# A nanobody interface with a bacterial lactonase family protein

## The starting complex

The starting design is a 119-residue nanobody that lies against the strands and loops of a bacterial lactonase family protein, possibly a single domain of it. All structures and binding changes here come from a computational model that assesses predicted interfaces, and none is measured.

Target: MTISDADARPRAVLGYLPDGTTNLVFADAQGTSRAVVGVEPDGSTHALFSDRAGKIRTLVGVGADGVPSVSVLNENQGGGSPEAP

Starting nanobody: QVQLQESGGGLVQAGGSLRLSCAASGITSDNYVMAWYRQTPGKQRERIAIIFDEGYTQYVDSVKGRFTISRDDAKNTMYLQMNSLIPEDTAVYYCNLLLLSPFELRQFWGRGTQVTVSS

Structure prediction before any mutation:
């Protein structure tokens, strides 16, 4: 299922992939995937956010074993080290 | 199709070192995140280290200062340098990759490699 903007550019895609993955992907007007939520074949879940260059900046998930994880890349102006929450 | 192959596991004495490798083939995008997990029998699989394409890393407290994750993007290969090993590090170690393609996020696992640390 695809939601497109007025220029027929895909902006949201809900997909069931051949490997059994289901995810919802939001793209910006440049076609860059910016936000994702999904469920993997093993039952794990992920939410992912990228910046305008497509670089992954936030990754949150729960493994198939139920163990949560959080990774947040803070662009503290050249890679300073404030702790992410 | 993406495939992950771990290598470098084995038997080592406590206090010793090992270096694990995970080679990825079939990669269709350079936009991926790699991680090492480990699992002992009867326990939950644990993500112990993660590395992003910009070299940003995170570790769980139990391995900080002893383990170092790195990646060689020219070879699509991730490494785990494990120093000061203790018997509690005995586990199957799994390579994990999340690949962000246009309109898809996919997870891939290696088959695992056994690390055994004798006291």
């Amino acid at each position: 299922m695809t939601i497109s903007d007025a220029d027929a550019r895909p902006r949201a895609v809900l997909g069931y992939l051949p490997d059994g993955t289901t995810n919802l992907v939001f793209a910006d007007a440049q076609g860059t995937s910016r936000a994702v939520v999904g469920v993997e074949p093993d039952g794990s879940t992920h939410a992912l956010f990228s910046d305008r260059a497509g670089k992954i900046r936030t990754l949150v998930g729960v493994g198939a074993d139920g163990v949560p994880s959080v990774s947040v890349l803070n662009e503290n102006q050249g890679g300073g080290s404030p702790e992410a929450p | 199709q993406v495939q992950l192959q771990e290598s470098g596991g084995g038997l080592v004495q406590a206090g010793g070192s090992l270096r694990l490798s995970c080679a990825a083939s079939g990669i269709t995008s350079d936009n991926y995140v790699m991680a090492w997990y480990r699992q002992t029998p009867g326990k939950q699989r644990e993500r112990i280290a993660i590395i992003f394409d910009e070299g940003y890393t995170q570790y769980v407290d139990s391995v900080k200062g002893r383990f170092t994750i790195s990646r060689d993007d020219a070879k699509n290969t991730m490494y785990l340098q494990m120093n000061s090993l203790i018997p509690e590090d005995t586990a199957v170690y799994y390579c994990n990759l999340l690949l962000l393609s246009p309109f898809e996020l996919r997870q891939f696992w290696g088959r695992g490699t056994q690390v055994t640390v004798s006291s």

Numbering is sequential along each chain and follows no antibody scheme. The binder's CDR1 rests on target I56, while F52 in CDR2 covers target I56, L59, S71 and L73. CDR3 stretches from target P10 and V13 to target E40 and D42. Each design is built on the best so far, the incumbent, and its changes are kept only if it improves on that incumbent.

## CDR2 and the middle of CDR3

Computed against the incumbent, F52Y with E104Q is negative for binding. Binder F52 originally sits on a largely nonpolar patch and E104 on target L17, but the variant cannot be placed reliably. A hydroxyl may be costly to bury on that patch, although no contacts are available to confirm this.

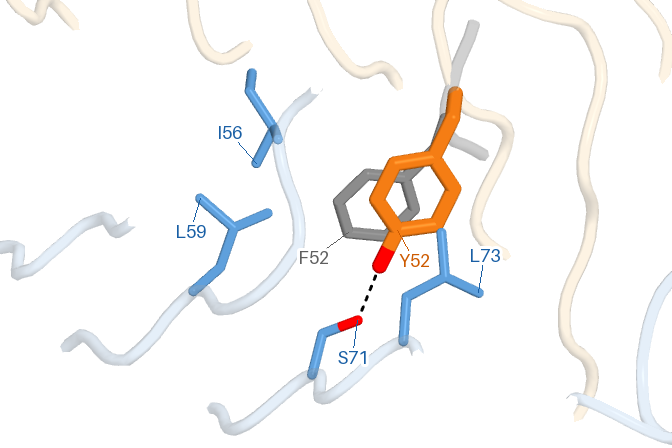
The binder's F52Y site with target I56, L59, S71 and L73, showing the old side chain in gray, the new one in orange and target residues in blue. Only one of the repeated predictions is pictured each time, with dashes for its possible hydrogen bonds; a bond that most other predictions lack is treated as absent in the text.

Once F52Y, L100Y and E104L are introduced, the predicted interaction weakens sharply. The pose is again uncertain, so the fate of binder L100's contacts with target S33 and I56 is unknown. Both designs share F52Y, which makes it a suspect without isolating it.

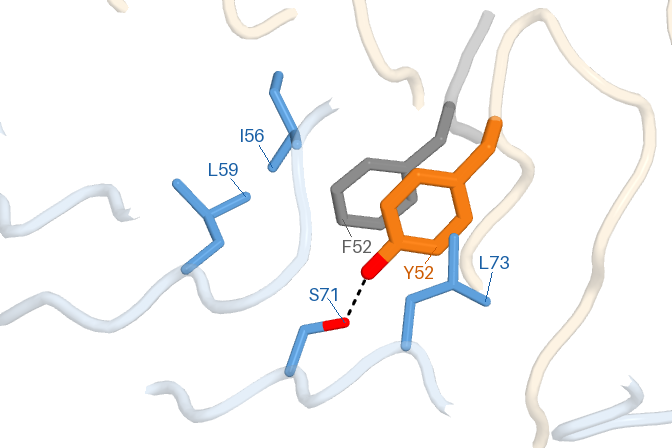
F52Y in the binder, beside target I56, L59, S71 and L73.

In the Y56H and Q107I variant, the modelled interaction is weakened. Binder H56 stays on target L73 and adds G78. Binder I107 packs against target E40 and H46 but loses the glutamine's hydrogen bonds to E40 and D42. Packing also shifts elsewhere, so the cause is unresolved.

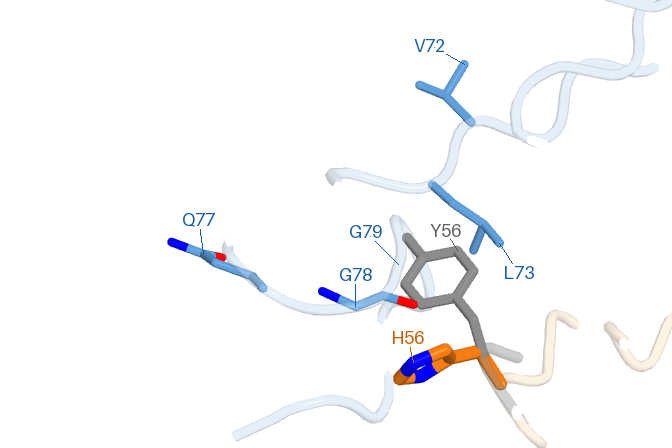
Y56H in the binder, with target L73, Q77 and G78.

Relative to the incumbent, P102M with F103H is predicted to be unfavorable. Binder position 102 only grazes target S33 with either residue. Binder H103 keeps target P10 and V13 but loses V25, A27 and the backbone hydrogen bond to S33. A smaller, more polar ring probably covers this nonpolar surface less well.

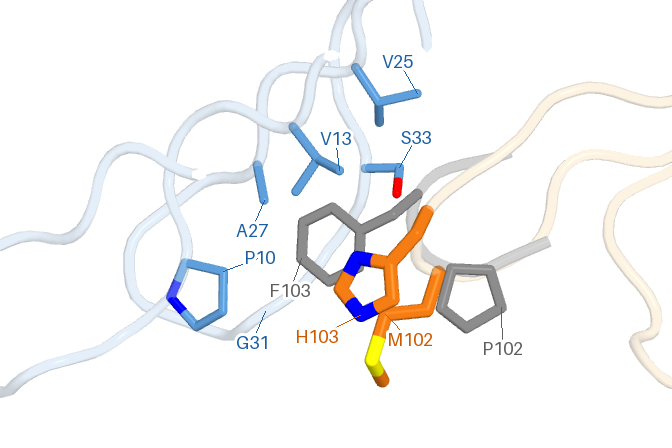
F103H and P102M in the binder, near target P10, V13, V25, A27 and S33.

With I50F and Q58E in place, the computed interaction persists essentially unaltered, and the incumbent stays. Binder F50 packs on target L59 and S71, which isoleucine only brushes, and E58 preserves the hydrogen bond to target S71. Binder E54 also pairs with target K55, yet the added contacts bring no net gain.

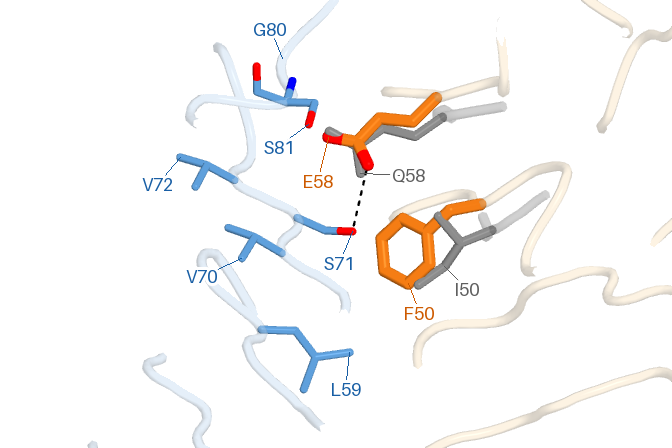
Q58E and I50F in the binder, with target L59, S71 and V72.

In the S101G and F103Y variant, the predicted interaction is strengthened, and this design becomes the incumbent. Binder G101 makes a backbone hydrogen bond to target S33, which serine scarcely reaches. Binder Y103 gives up target V25 but keeps P10, V13, A27 and its own bond to S33, while L100 gains target L48. Glycine's flexibility may let the loop settle closer, though the two changes are not separated.

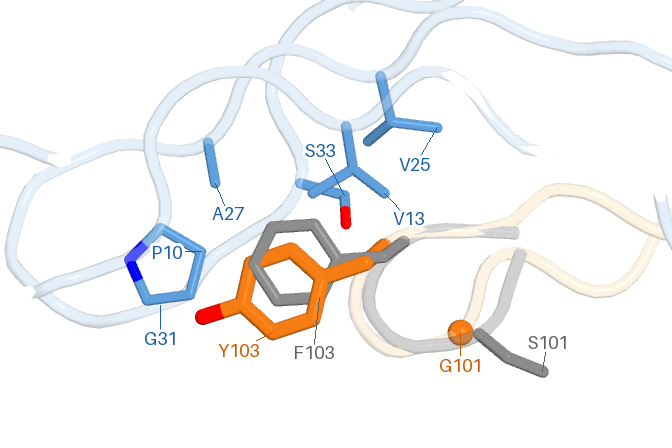
F103Y and S101G in the binder, with target P10, V13, A27 and S33.

## Charged contacts and the flanks of CDR3

Computed against this incumbent, E54Y with Q58N and R106K is strongly negative for binding. Binder Y54 trades a salt bridge with target R57 for packing on I56 and L73 and a hydrogen bond to the I56 backbone. The shorter N58 loses target S71, and K106 keeps target L17 but, despite its charge, loses the D19 salt bridge. These polar losses plausibly outweigh the new packing.

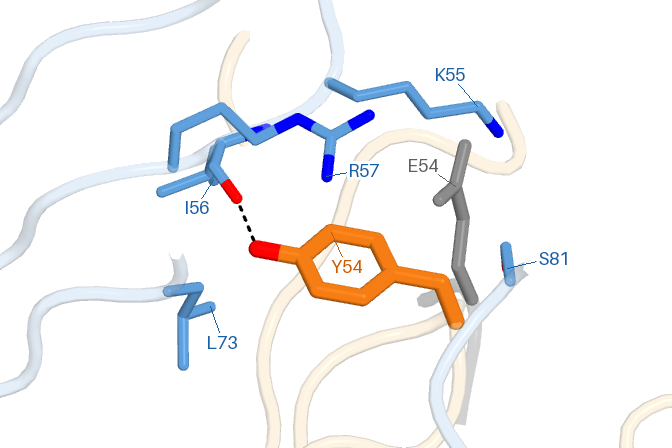
E54Y in the binder, beside target I56, R57 and L73.

Once L105V and R106H are introduced, the modelled interaction weakens markedly. Binder V105 retains target V36 and the backbone hydrogen bond to N23, but no longer reaches H46 or L48. Binder H106 stays on target L17 without pairing with D19. Shorter reach and lost positive charge could both contribute.

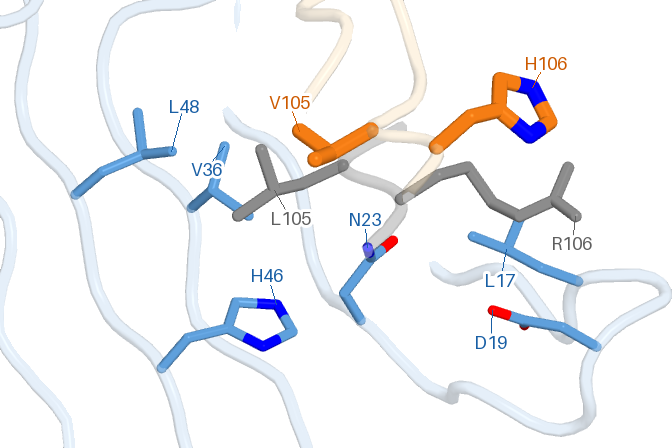
L105V and R106H in the binder, with target L17, D19, V36, H46 and L48.

In the Q58Y and L105S variant, the predicted interaction is weakened. Binder Y58 exchanges the hydrogen bond to target S71 for one to the V72 backbone and adds packing on L73. Binder S105 leaves target L48 and hydrogen-bonds to H46 instead of packing on it. As with valine, a short side chain may underfill this site.

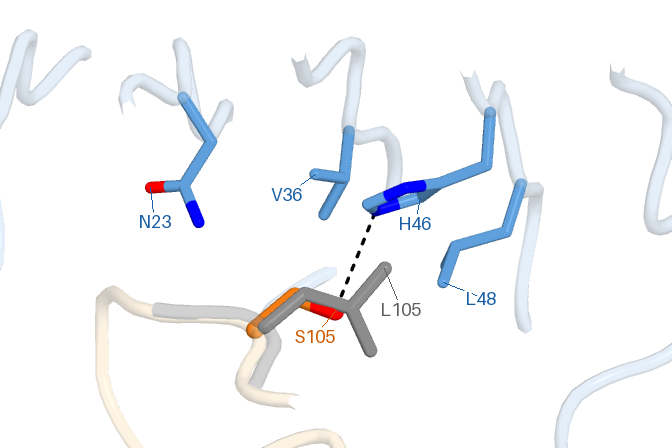
L105S in the binder, with target N23, V36, H46 and L48.

Set against the incumbent, Y56H with L99E and R106N is computed to be highly unfavorable. Binder H56 keeps target L73 and Q77 but loses G78, and position 99 makes no lasting contact before or after. Binder N106 loses the salt bridge with target D19 and most of its contact with L17, again suggesting that arginine suits this position.

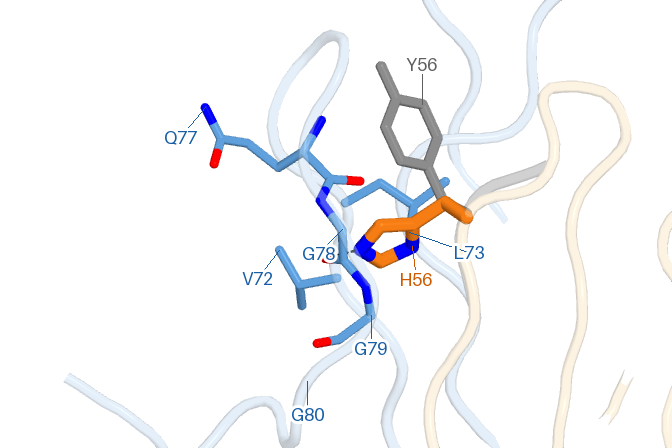
Y56H in the binder, near target L73, Q77 and G78.

When L98R and Q107I are introduced, the predicted interaction strengthens, and both are carried forward. Binder R98 exchanges leucine's packing on target L59 for a salt bridge with E40. Binder Q107 by now only packs on E40, as does I107, so it has no hydrogen bonds to lose. The new charge pair is a plausible source of the gain, which survives binder E46 approaching the like-charged target D65 and Q44 losing its hydrogen bond there.

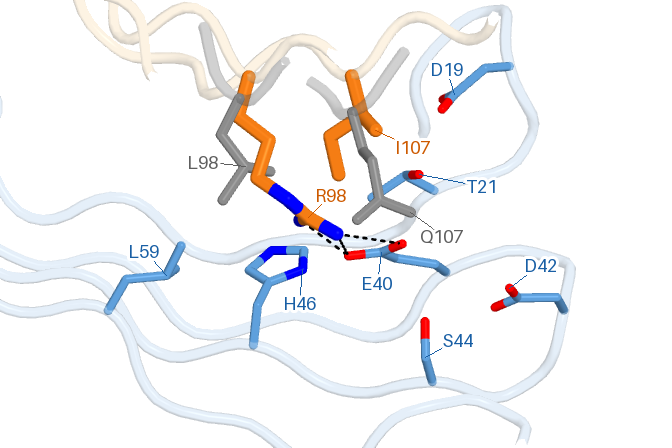
Q107I and L98R in the binder, with target E40, D42, H46 and L59.

In the Y56H and R106N variant, the modelled interaction is weakened. Binder H56 holds target L73 but swaps P82 for G80. In this incumbent, binder R106 packs on target L17 and P18 without pairing with D19, and asparagine loses most of that packing. Arginine's length may therefore matter as well as its charge.

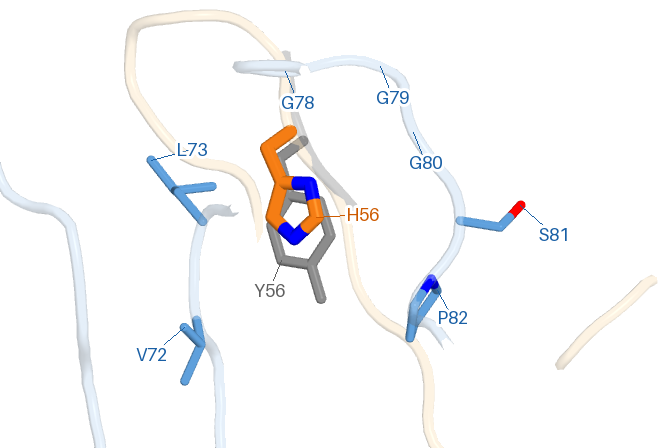
Y56H in the binder, with target L73, G80 and P82.

Computed against the incumbent, Y59V with L105M is flat for binding and is not retained. Binder position 59 has no persistent target contact either way. Binder M105 loses target L48 but keeps V36, H46 and the backbone bond to N23. Unlike valine and serine, it still packs on H46, which may explain the tolerance.

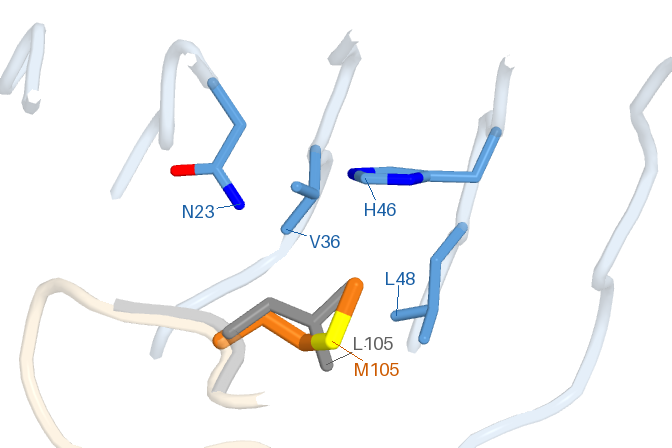
L105M in the binder, beside target N23, V36, H46 and L48.

## The surface around target K55, I56 and R57

Once E54N and L100I are introduced, the predicted interaction weakens. Neutral binder N54 loses the salt bridge with target R57, and binder D53 switches from target K55 to R57. Binder I100 keeps target I56 but loses S33 and L48, while L105 loses its backbone bond to target N23. Isoleucine's branching near the backbone may fit less well than leucine's shape.

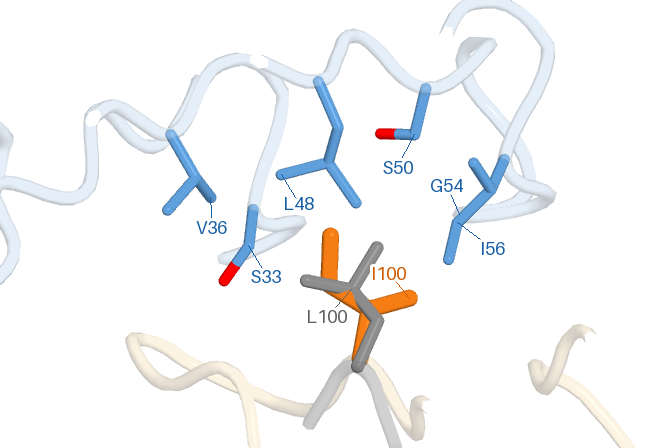
L100I in the binder, with target S33, L48 and I56.

In the N31Q and E104L variant, the computed interaction is weakened. Binder Q31 packs on target G54 and K55 but loses asparagine's hydrogen bond to the G54 backbone, and binder D53 loses its salt bridge with K55. The longer amide may be misaligned, and binder L104's closer contact with target L17 does not compensate.

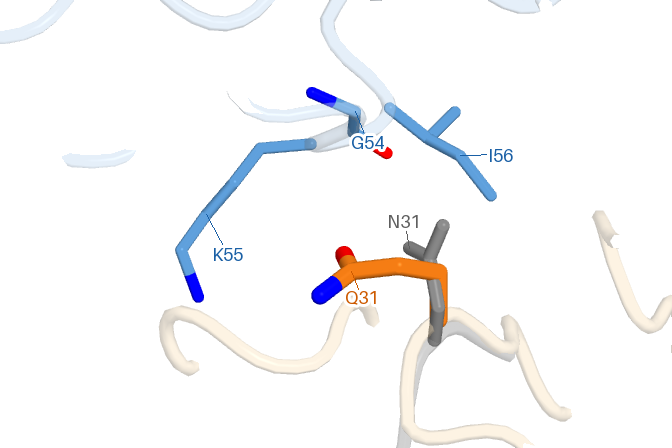
N31Q in the binder, with target G54, K55 and I56.

Compared with the incumbent, F52W with T57V is predicted to be negative for binding. Binder W52 keeps target I56, S71 and L73 and adds R57 and V72, while position 57 remains peripheral. Binder Q58 shifts its hydrogen bond from the backbone of target V70 to V72, and Q44 leaves target A64. The contacts do not clearly explain the decline.

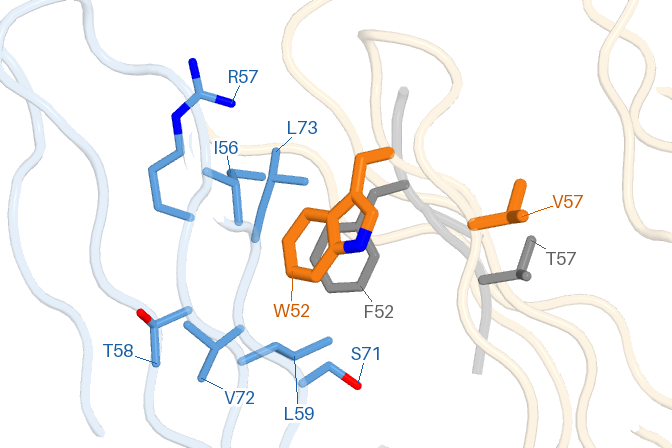
F52W and T57V in the binder, with target I56, R57, S71, V72 and L73.

With V33I, Y56N and T57G introduced, the modelled interaction strengthens, giving a new incumbent. Binder I33 extends valine's contact with target I56 to L59. Binder N56 relinquishes target L73 and P82, and G57 makes no steady contact. Binder R47 and I50 engage target S71 as Q58 loses its hydrogen bonds to S71 and V70, and binder E46 moves away from target D65. Fuller nonpolar packing and a less bulky CDR2 may both help.

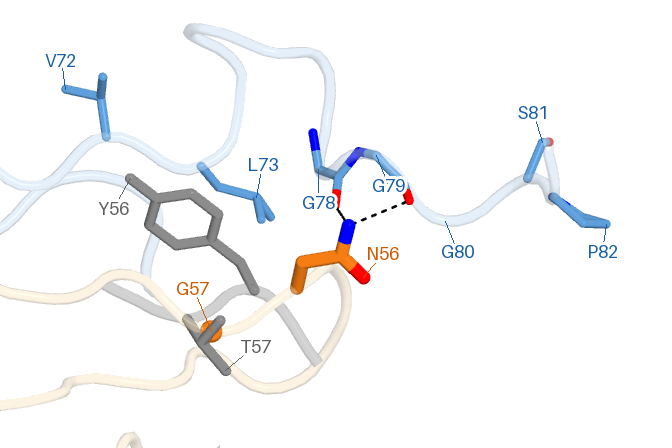
Y56N and T57G in the binder, near target L73, G78, S81 and P82.

In the Y32M, E54W and P102T variant, the predicted interaction is weakened. Binder positions 32 and 102 remain marginal contacts. Binder W54 packs on target R57, L73 and E75 but cannot form the salt bridge with R57. Binder D30 and D53 also lose theirs, with target K55 and R57 respectively, so disrupted charge pairing is a likely cause.

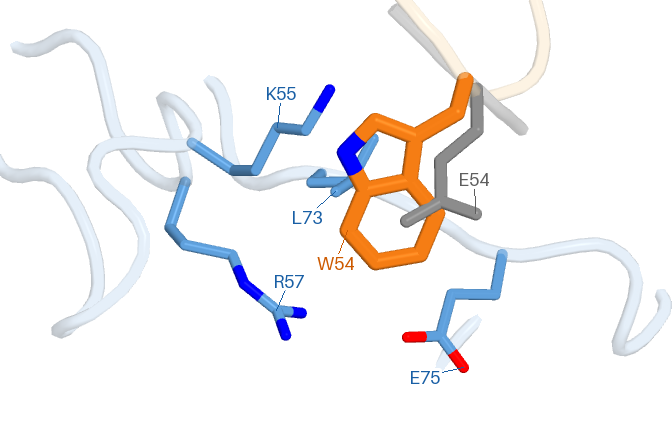
E54W in the binder, with target K55, R57, L73 and E75.

## The interface as a whole

The best design carries V33I, Y56N, T57G, L98R, S101G, F103Y and Q107I. It is predicted to bind far better than the starting nanobody, with a confidently modelled interface.

Final nanobody: QVQLQESGGGLVQAGGSLRLSCAASGITSDNYIMAWYRQTPGKQRERIAIIFDEGNGQYVDSVKGRFTISRDDAKNTMYLQMNSLIPEDTAVYYCNLRLLGPYELRIFWGRGTQVTVSS

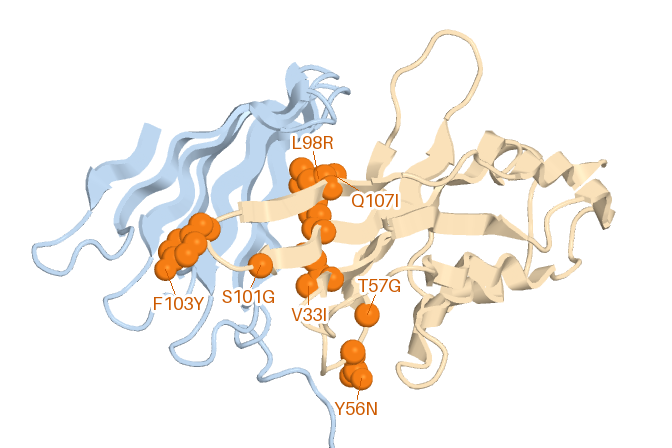
The final complex, with the target in pale blue, the binder in pale orange and side chains that differ from the start as orange spheres.

The predictions favor a nonpolar center bordered by complementary charges. Binder I33, F52 and L100 cover target I56 and reach L59, L73 and L48, respectively. Binder D30, D53 and E54 meet the basic target K55 and R57, while R98 pairs with target E40. Binder N31 hydrogen-bonds to the backbone of target G54, R47 to target S71 and Q58 to the backbone of target V72.

In CDR3, the models favor glycine at 101 alongside tyrosine at 103, both with backbone bonds to target S33 and with the ring over target P10, V13 and A27. Position 105 appears to need a long nonpolar side chain, leucine or methionine, against target V36. Arginine at 106 seems worth keeping, since every design replacing it fares worse, although it is not among the final design's steady contacts.

The predictions disfavor designs with tyrosine or tryptophan at binder position 52, a neutral residue at 54, histidine at 56 or 103, or a short side chain at 105. Each appears only alongside other changes, so these preferences remain inferences. Extra bulk alone is not rewarded, particularly when it displaces a salt bridge.